The target is a cupin from Cytophagia.

Target sequence: MIDHSEMTKGQTFDTIDIVQFGHKNIVVKSIINKPTGNLSIVAIDTGLLMERKPLPFDTYIQVLEGLAKITIGGQSHTLKQGQSIIIPARIKGILKAVIRLKVFMAIIKTGNELLSPEVHLHTVCITENKKASHF

Starting binder: SKIEKLIDKKDEKGNAYYEVELDGKKAKVYYQYADPNSKNLKDAIFFLIPLDGEYDDDIAEKLVDAVIDQ

Backbone model:
Amino acid sequence: MIDHSEMTKGQTFDTIDIVQFGHKNIVVKSIINKPTGNLSIVAIDTGLLMERKPLPFDTYIQVLEGLAKITIGGQSHTLKQGQSIIIPARIKGILKAVIRLKVFMAIIKTGNELLSPEVHLHTVCITENKKASHF
Amino acid sequence: SKIEKLIDKKDEKGNAYYEVELDGKKAKVYYQYADPNSKNLKDAIFFLIPLDGEYDDDIAEKLVDAVIDQ
Repeated sequence: MIDHSEMTKGQTFDTIDIVQFGHKNIVVKSIINKPTGNLSIVAIDTGLLMERKPLPFDTYIQVLEGLAKITIGGQSHTLKQGQSIIIPARIKGILKAVIRLKVFMAIIKTGNELLSPEVHLHTVCITENKKASHF
Repeated sequence: SKIEKLIDKKDEKGNAYYEVELDGKKAKVYYQYADPNSKNLKDAIFFLIPLDGEYDDDIAEKLVDAVIDQ
């Protein structure tokens, strides 16, 4: 269901082909996966949903194939192929596959998420209240 | 709302999920933590697979909340 491994660097790929639809399933493949951010492709079979809780970072979503309904803070939007939307930081988003759906998803995290005691502390810029991040 | 079922399971590929039944509606609820070190379900992305037809946002949200509030 979820593959966190990155795509091979320095080699071309057709982004829409890196995941295949699963029957009554959701499939996620990372393209780039770092403590400071993630790029991924999500394939969602018809009628299935993804709910993002109010996270402290934006999520960029672009529809590559299919038809999406997305509800952000109680506002509903329909997205077709080529259309994009940003789920703002600290706002809940619910994405439903109206027609089986492939989306590109991008997350860029702030430095506050990197102040945990994880091994990746060397990648965190010293931050206070500014939204400055170091990859 | 009445939670009839909330069971921690793994699928055939080892992915963890909850099987949840709320007010007669069943679903599989997969999740991905936003911070793998905190493992806080309140800060996760949820993947909901309805088992009893098509769900609107309200029932889907309640099923996810049942997982969070366990």

Nothing here is measured: all structures and effects on binding are computed predictions.

Problem: The first candidate changes binder leucine 48 to isoleucine. This strand residue touches target Leu49 and hydrogen-bonds with it, backbone to backbone. Is the mutation predicted to be an improvement?

Solution: Yes, an improvement, and the candidate becomes the incumbent, the design to beat. Ile48 keeps those contacts and adds target Met50, so its branching probably fits the paired strands better.

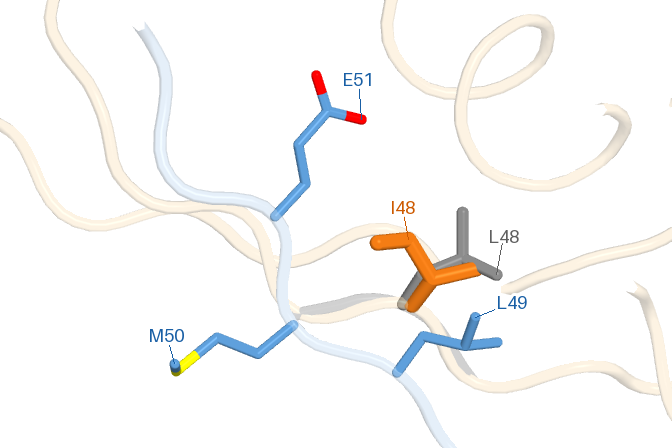
Leucine 48 to isoleucine, old side chain gray and new orange, with target Leu49, Met50 and Glu51 in blue. The close-ups each come from a single predicted structure, whose polar contacts are dashed; a bond that most other predictions lack is treated as absent in the text.

Problem: Binder Glu54, in a loop, touches target Gly47 and forms a salt bridge with Lys96. Does changing glutamate 54 to serine make a better or a worse binder?

Solution: Neither; predicted binding stays comparable, and the incumbent stands. Ser54 hydrogen-bonds to target Lys96, which may compensate for the lost charge pair.

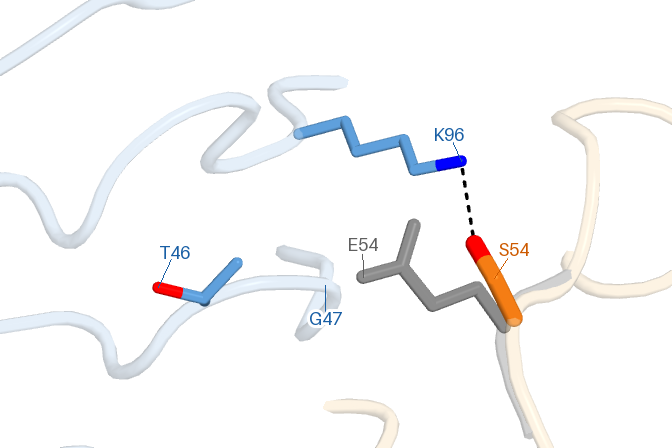
Glutamate 54 to serine, near target Gly47 and Lys96.

Problem: Take lysine 42 to proline, isoleucine 45 to leucine and phenylalanine 46 to leucine together. Lys42 grazes target Lys53, Ile45 rests against target Met50 and Arg52, and Phe46 touches target Lys53 while pairing backbones with Glu51. Should we expect a weaker or stronger partner?

Solution: Far weaker, it appears. Both leucines retain their predecessors' contacts, but binder Ala34 leaves target Leu55, and binder Asp65 loses its salt bridge to target Lys53. The neighboring loop may be disturbed, though no single mutation can be blamed.

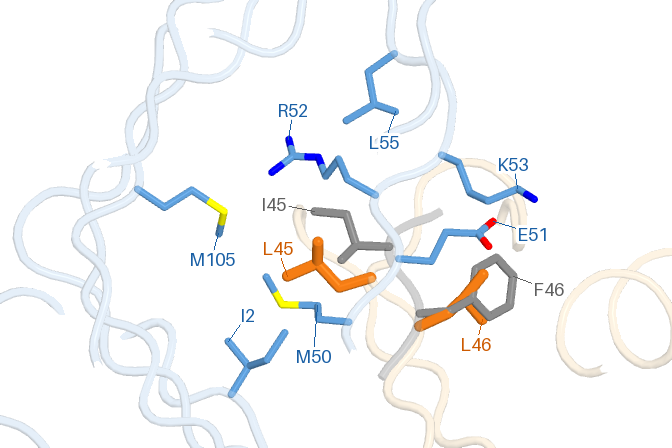
Isoleucine 45 and phenylalanine 46 to leucine, near target Met50, Glu51, Arg52 and Lys53.

Problem: Now combine isoleucine 45 to lysine, aspartate 57 to asparagine and glutamate 61 to lysine. Ile45 touches target Met50 and Arg52, while the helix residues Asp57 and Glu61 form salt bridges with target Lys69 and Lys92, respectively. Is an improvement predicted?

Solution: No, a large step backward, with no reliable bound arrangement. Removing acids that face lysines while adding positive charge is a plausible cause.

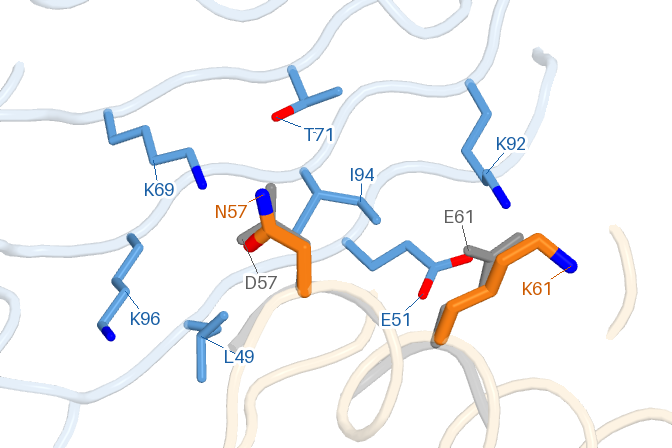
Aspartate 57 to asparagine and glutamate 61 to lysine, overlaid on the incumbent's pose near target Lys69 and Lys92.

Problem: Consider phenylalanine 47 to tyrosine, isoleucine 48 to alanine and aspartate 57 to glutamate. Phe47 nestles among target Met1, Ile2, Ile26, Val28 and Met50; Ile48 meets target Leu49 and Met50; Asp57 engages target Lys69, Thr71 and Ile94. Better binder or worse?

Solution: Far worse in the prediction, which cannot place the binder with confidence. A hydroxyl in a greasy patch, lost strand packing and a longer acid could each contribute.

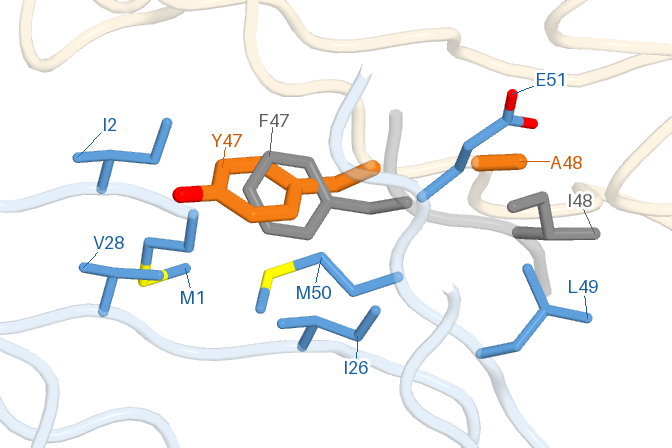
Phenylalanine 47 to tyrosine and isoleucine 48 to alanine, near target Ile26, Val28, Leu49 and Met50.

Problem: Binder Tyr30 leans from its strand onto target Met1. Does changing tyrosine 30 to tryptophan give a weaker or stronger partner?

Solution: Weaker, as modelled. Trp30 only brushes that methionine, perhaps because the larger ring cannot settle in the same place.

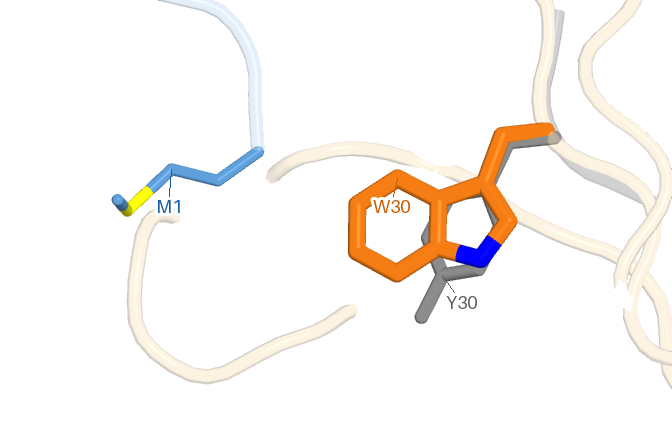
Tyrosine 30 to tryptophan, beside target Met1.

Problem: This candidate changes glutamine 32 to asparagine, alanine 34 to leucine and glutamate 61 to aspartate. In the incumbent, Gln32 touches target Ile2 and His4, Ala34 target Leu55, and Glu61 target Lys92 and Ile94. Would you predict an improvement?

Solution: Yes, an improvement is predicted, and all three mutations enter the incumbent. Leu34 covers target Leu55 and Phe57, with a backbone hydrogen bond to Lys109. Asp61 bridges target Lys53 and Lys92, despite the nearby negative Glu51, and Asn32 retains target Ile2. Loop packing and charge pairing may outweigh some contacts lost along binder residues 44 to 46, but the credit cannot be divided.

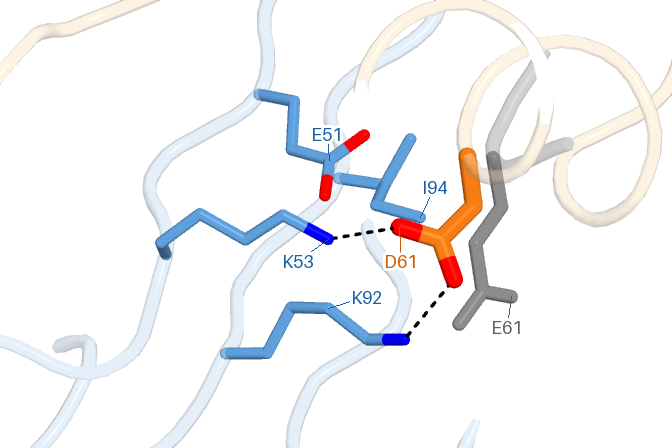
Glutamate 61 to aspartate, among target Glu51, Lys53, Lys92 and Ile94.

Problem: Binder Asn37 sits in a loop without lasting target contact. Does changing asparagine 37 to lysine make the binder better or worse?

Solution: Neither; it is computed to be comparable and is not kept. Lys37 also finds no steady partner, which probably explains the indifference.

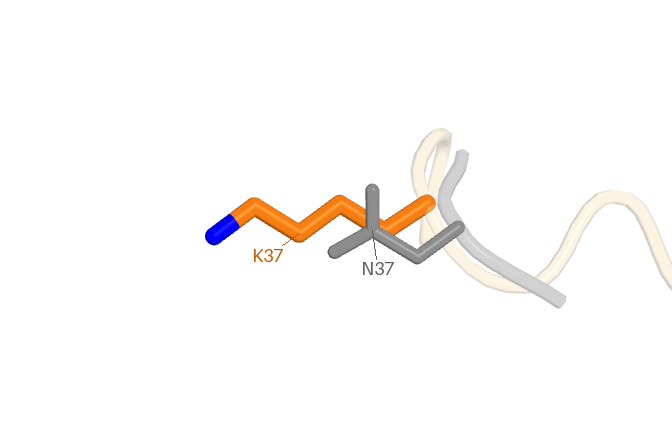
Asparagine 37 to lysine, with no target residue close enough to draw.

Problem: Binder Ile45 now lies against target Met50 and Met105. Is the partner weaker or stronger after changing isoleucine 45 to proline?

Solution: Weaker, the prediction suggests. Pro45 keeps only target Met50, and binder Leu34 comes off target Leu55 and Phe57. Proline suits strands poorly, and its effect may spread to the loop.

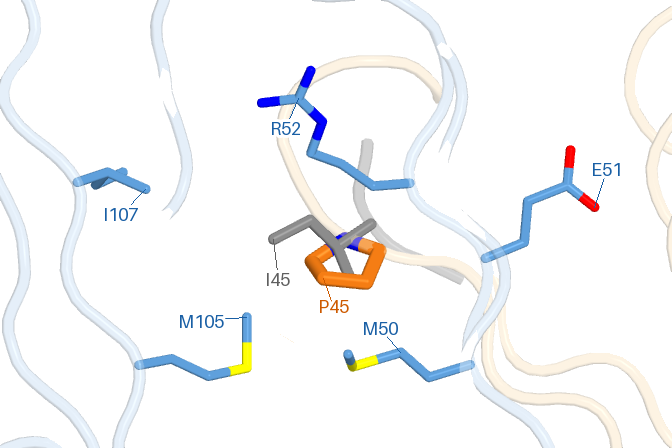
Isoleucine 45 to proline, near target Met50 and Met105.

Problem: Binder Leu34 covers target Leu55 and Phe57 and bonds through its backbone to Lys109. Is leucine 34 to isoleucine predicted to improve on the incumbent?

Solution: No, roughly equal, so leucine stays. Ile34 preserves these interactions and also presses against target Lys109. Either hydrophobic shape seems adequate.

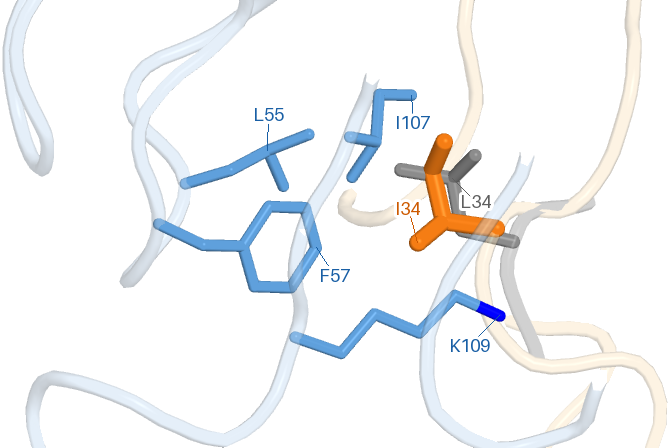
Leucine 34 to isoleucine, near target Leu55, Phe57 and Lys109.

Problem: Return to binder Ile45, against target Met50 and Met105. Does isoleucine 45 to lysine, on its own, yield a better or a worse binder?

Solution: A worse binder, by prediction. Lys45 holds target Met50 but loses Met105, and binder Leu34 loses its hydrogen bond to target Lys109. Proline also gives up Met105, suggesting that this site prefers a hydrophobic side chain reaching both methionines.

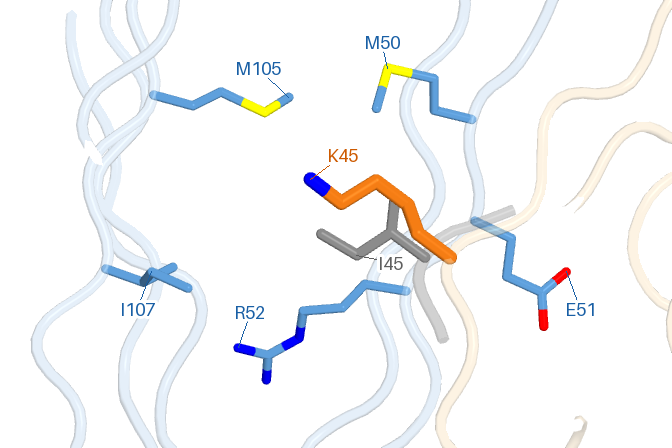
Isoleucine 45 to lysine, near target Met50, Arg52 and Met105.

Problem: Binder Asp61 pairs with target Lys53 and Lys92 but lies near the like-charged Glu51. Is the partner weaker or stronger with aspartate 61 changed to histidine?

Solution: Weaker, as computed. His61 hydrogen-bonds to target Glu51 and Lys92, but the salt bridges vanish. Attraction to the lysines apparently matters more than relief from repulsion.

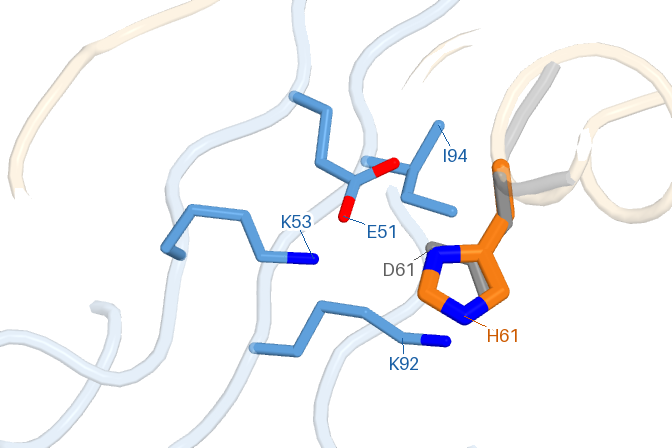
Aspartate 61 to histidine, among target Glu51, Lys53 and Lys92.

Problem: Try isoleucine 48 to leucine, isoleucine 49 to phenylalanine and glutamate 54 to aspartate. Ile48 meets target Leu49 and Met50, Ile49 target Leu48, and Glu54 target Gly47 and Lys96. Is an improvement expected?

Solution: No, a predicted step backward. Phe49 reaches further, to target Lys24, Asn25 and Ile26, and Asp54 keeps the salt bridge. However, binder Leu48 loses target Met50, and binder Ala60 loses target Leu49. Undoing the earlier gain at position 48 probably contributes, though the other mutations may too.

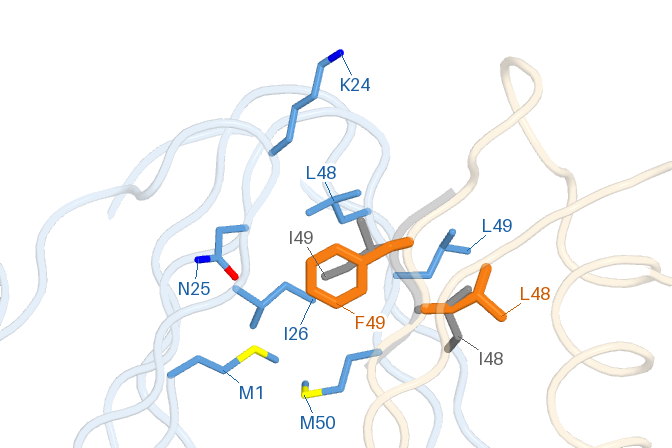
Isoleucine 49 to phenylalanine and isoleucine 48 to leucine, near target Ile26, Leu48, Leu49 and Met50.

Problem: Binder Ile68, on the helix, rests against target Lys53. Does isoleucine 68 to methionine make a better or a worse binder?

Solution: A worse one, as modelled. Met68 still touches that lysine, while binder Leu34 loses target Leu55 and Phe57. The local contacts do not explain this.

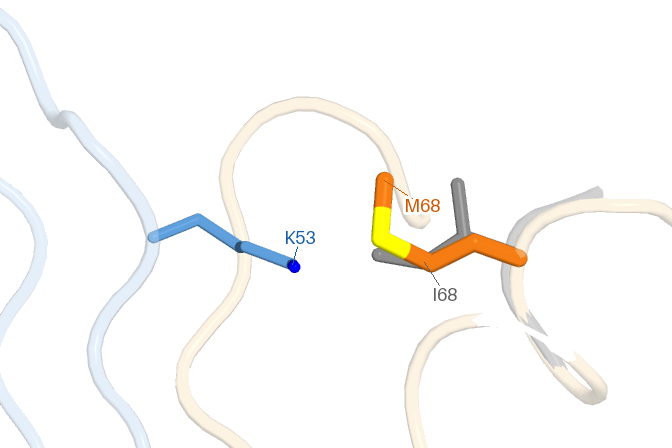
Isoleucine 68 to methionine, beside target Lys53.

Problem: Within one binder loop, change asparagine 37 to lysine, asparagine 40 to aspartate and aspartate 43 to asparagine. Neither asparagine contacts the target steadily, and Asp43 just skims target Leu55. Weaker or stronger?

Solution: Apparently neither; predicted binding is similar, and the incumbent remains. Asn43 settles against target Leu55, while Lys37 and Asp40 stay unengaged, so these positions seem tolerant.

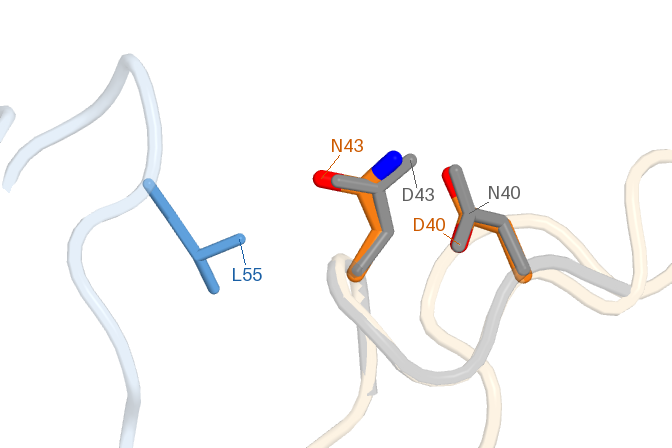
Aspartate 43 to asparagine and asparagine 40 to aspartate, with target Leu55.

Problem: Combine phenylalanine 46 to alanine, isoleucine 48 to alanine and isoleucine 68 to valine. Phe46 and Ile48 pair backbones with target Glu51 and Leu49, Ile48 also touches target Met50, and Ile68 meets target Lys53. Is this candidate predicted to beat the incumbent?

Solution: No, it falls far behind. The binder shifts position, and none of the new residues holds a lasting target contact. Backbone pairing probably needs side-chain bulk around it, although the individual effects are not separated.

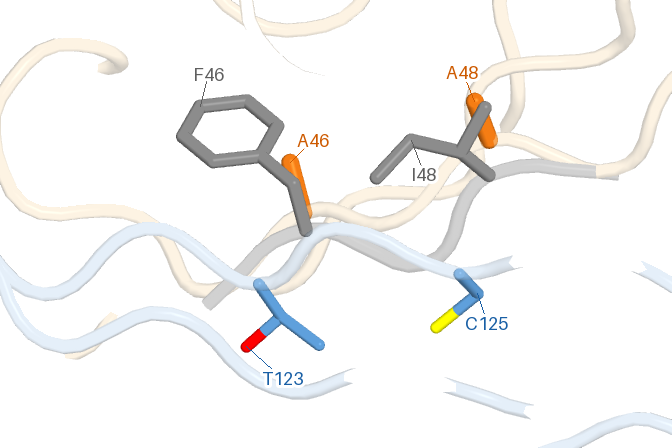
Isoleucine 48 and phenylalanine 46 to alanine, with the incumbent overlaid on the candidate's pose near target Thr123 and Cys125.

The best design carries leucine 48 to isoleucine, glutamine 32 to asparagine, alanine 34 to leucine and glutamate 61 to aspartate. It is predicted to bind far better than the starting design, with a confidently modelled interface.

Final binder: SKIEKLIDKKDEKGNAYYEVELDGKKAKVYYNYLDPNSKNLKDAIFFIIPLDGEYDDDIADKLVDAVIDQ

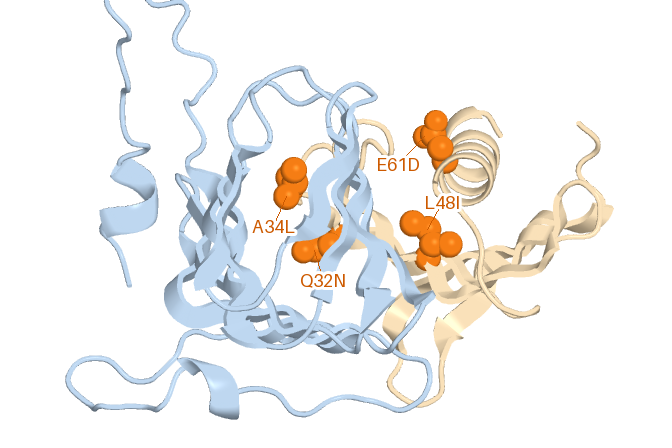
The final complex, target pale blue and binder pale orange, with side chains that differ from the start as orange spheres.

What does this target want? The predictions favor a hydrophobic binder strand whose positions 46 and 48 pair backbones with target Glu51 and Leu49. Isoleucine suits positions 45 and 48, both against target Met50, while Phe47 occupies the patch around target Ile26 and Val28. Nearby, they favor leucine or isoleucine at binder position 34, tyrosine over tryptophan at 30, and isoleucine over methionine at 68.

On the binder helix, acids at 57, 61 and 65 face target lysines, with the clearest evidence for Asp61. Binder loop positions 37, 40, 43 and 54 accept some polar substitutions without predicted gain. The predictions discourage proline or lysine at 45, removing the negative charge at 61, and shrinking several interface side chains at once.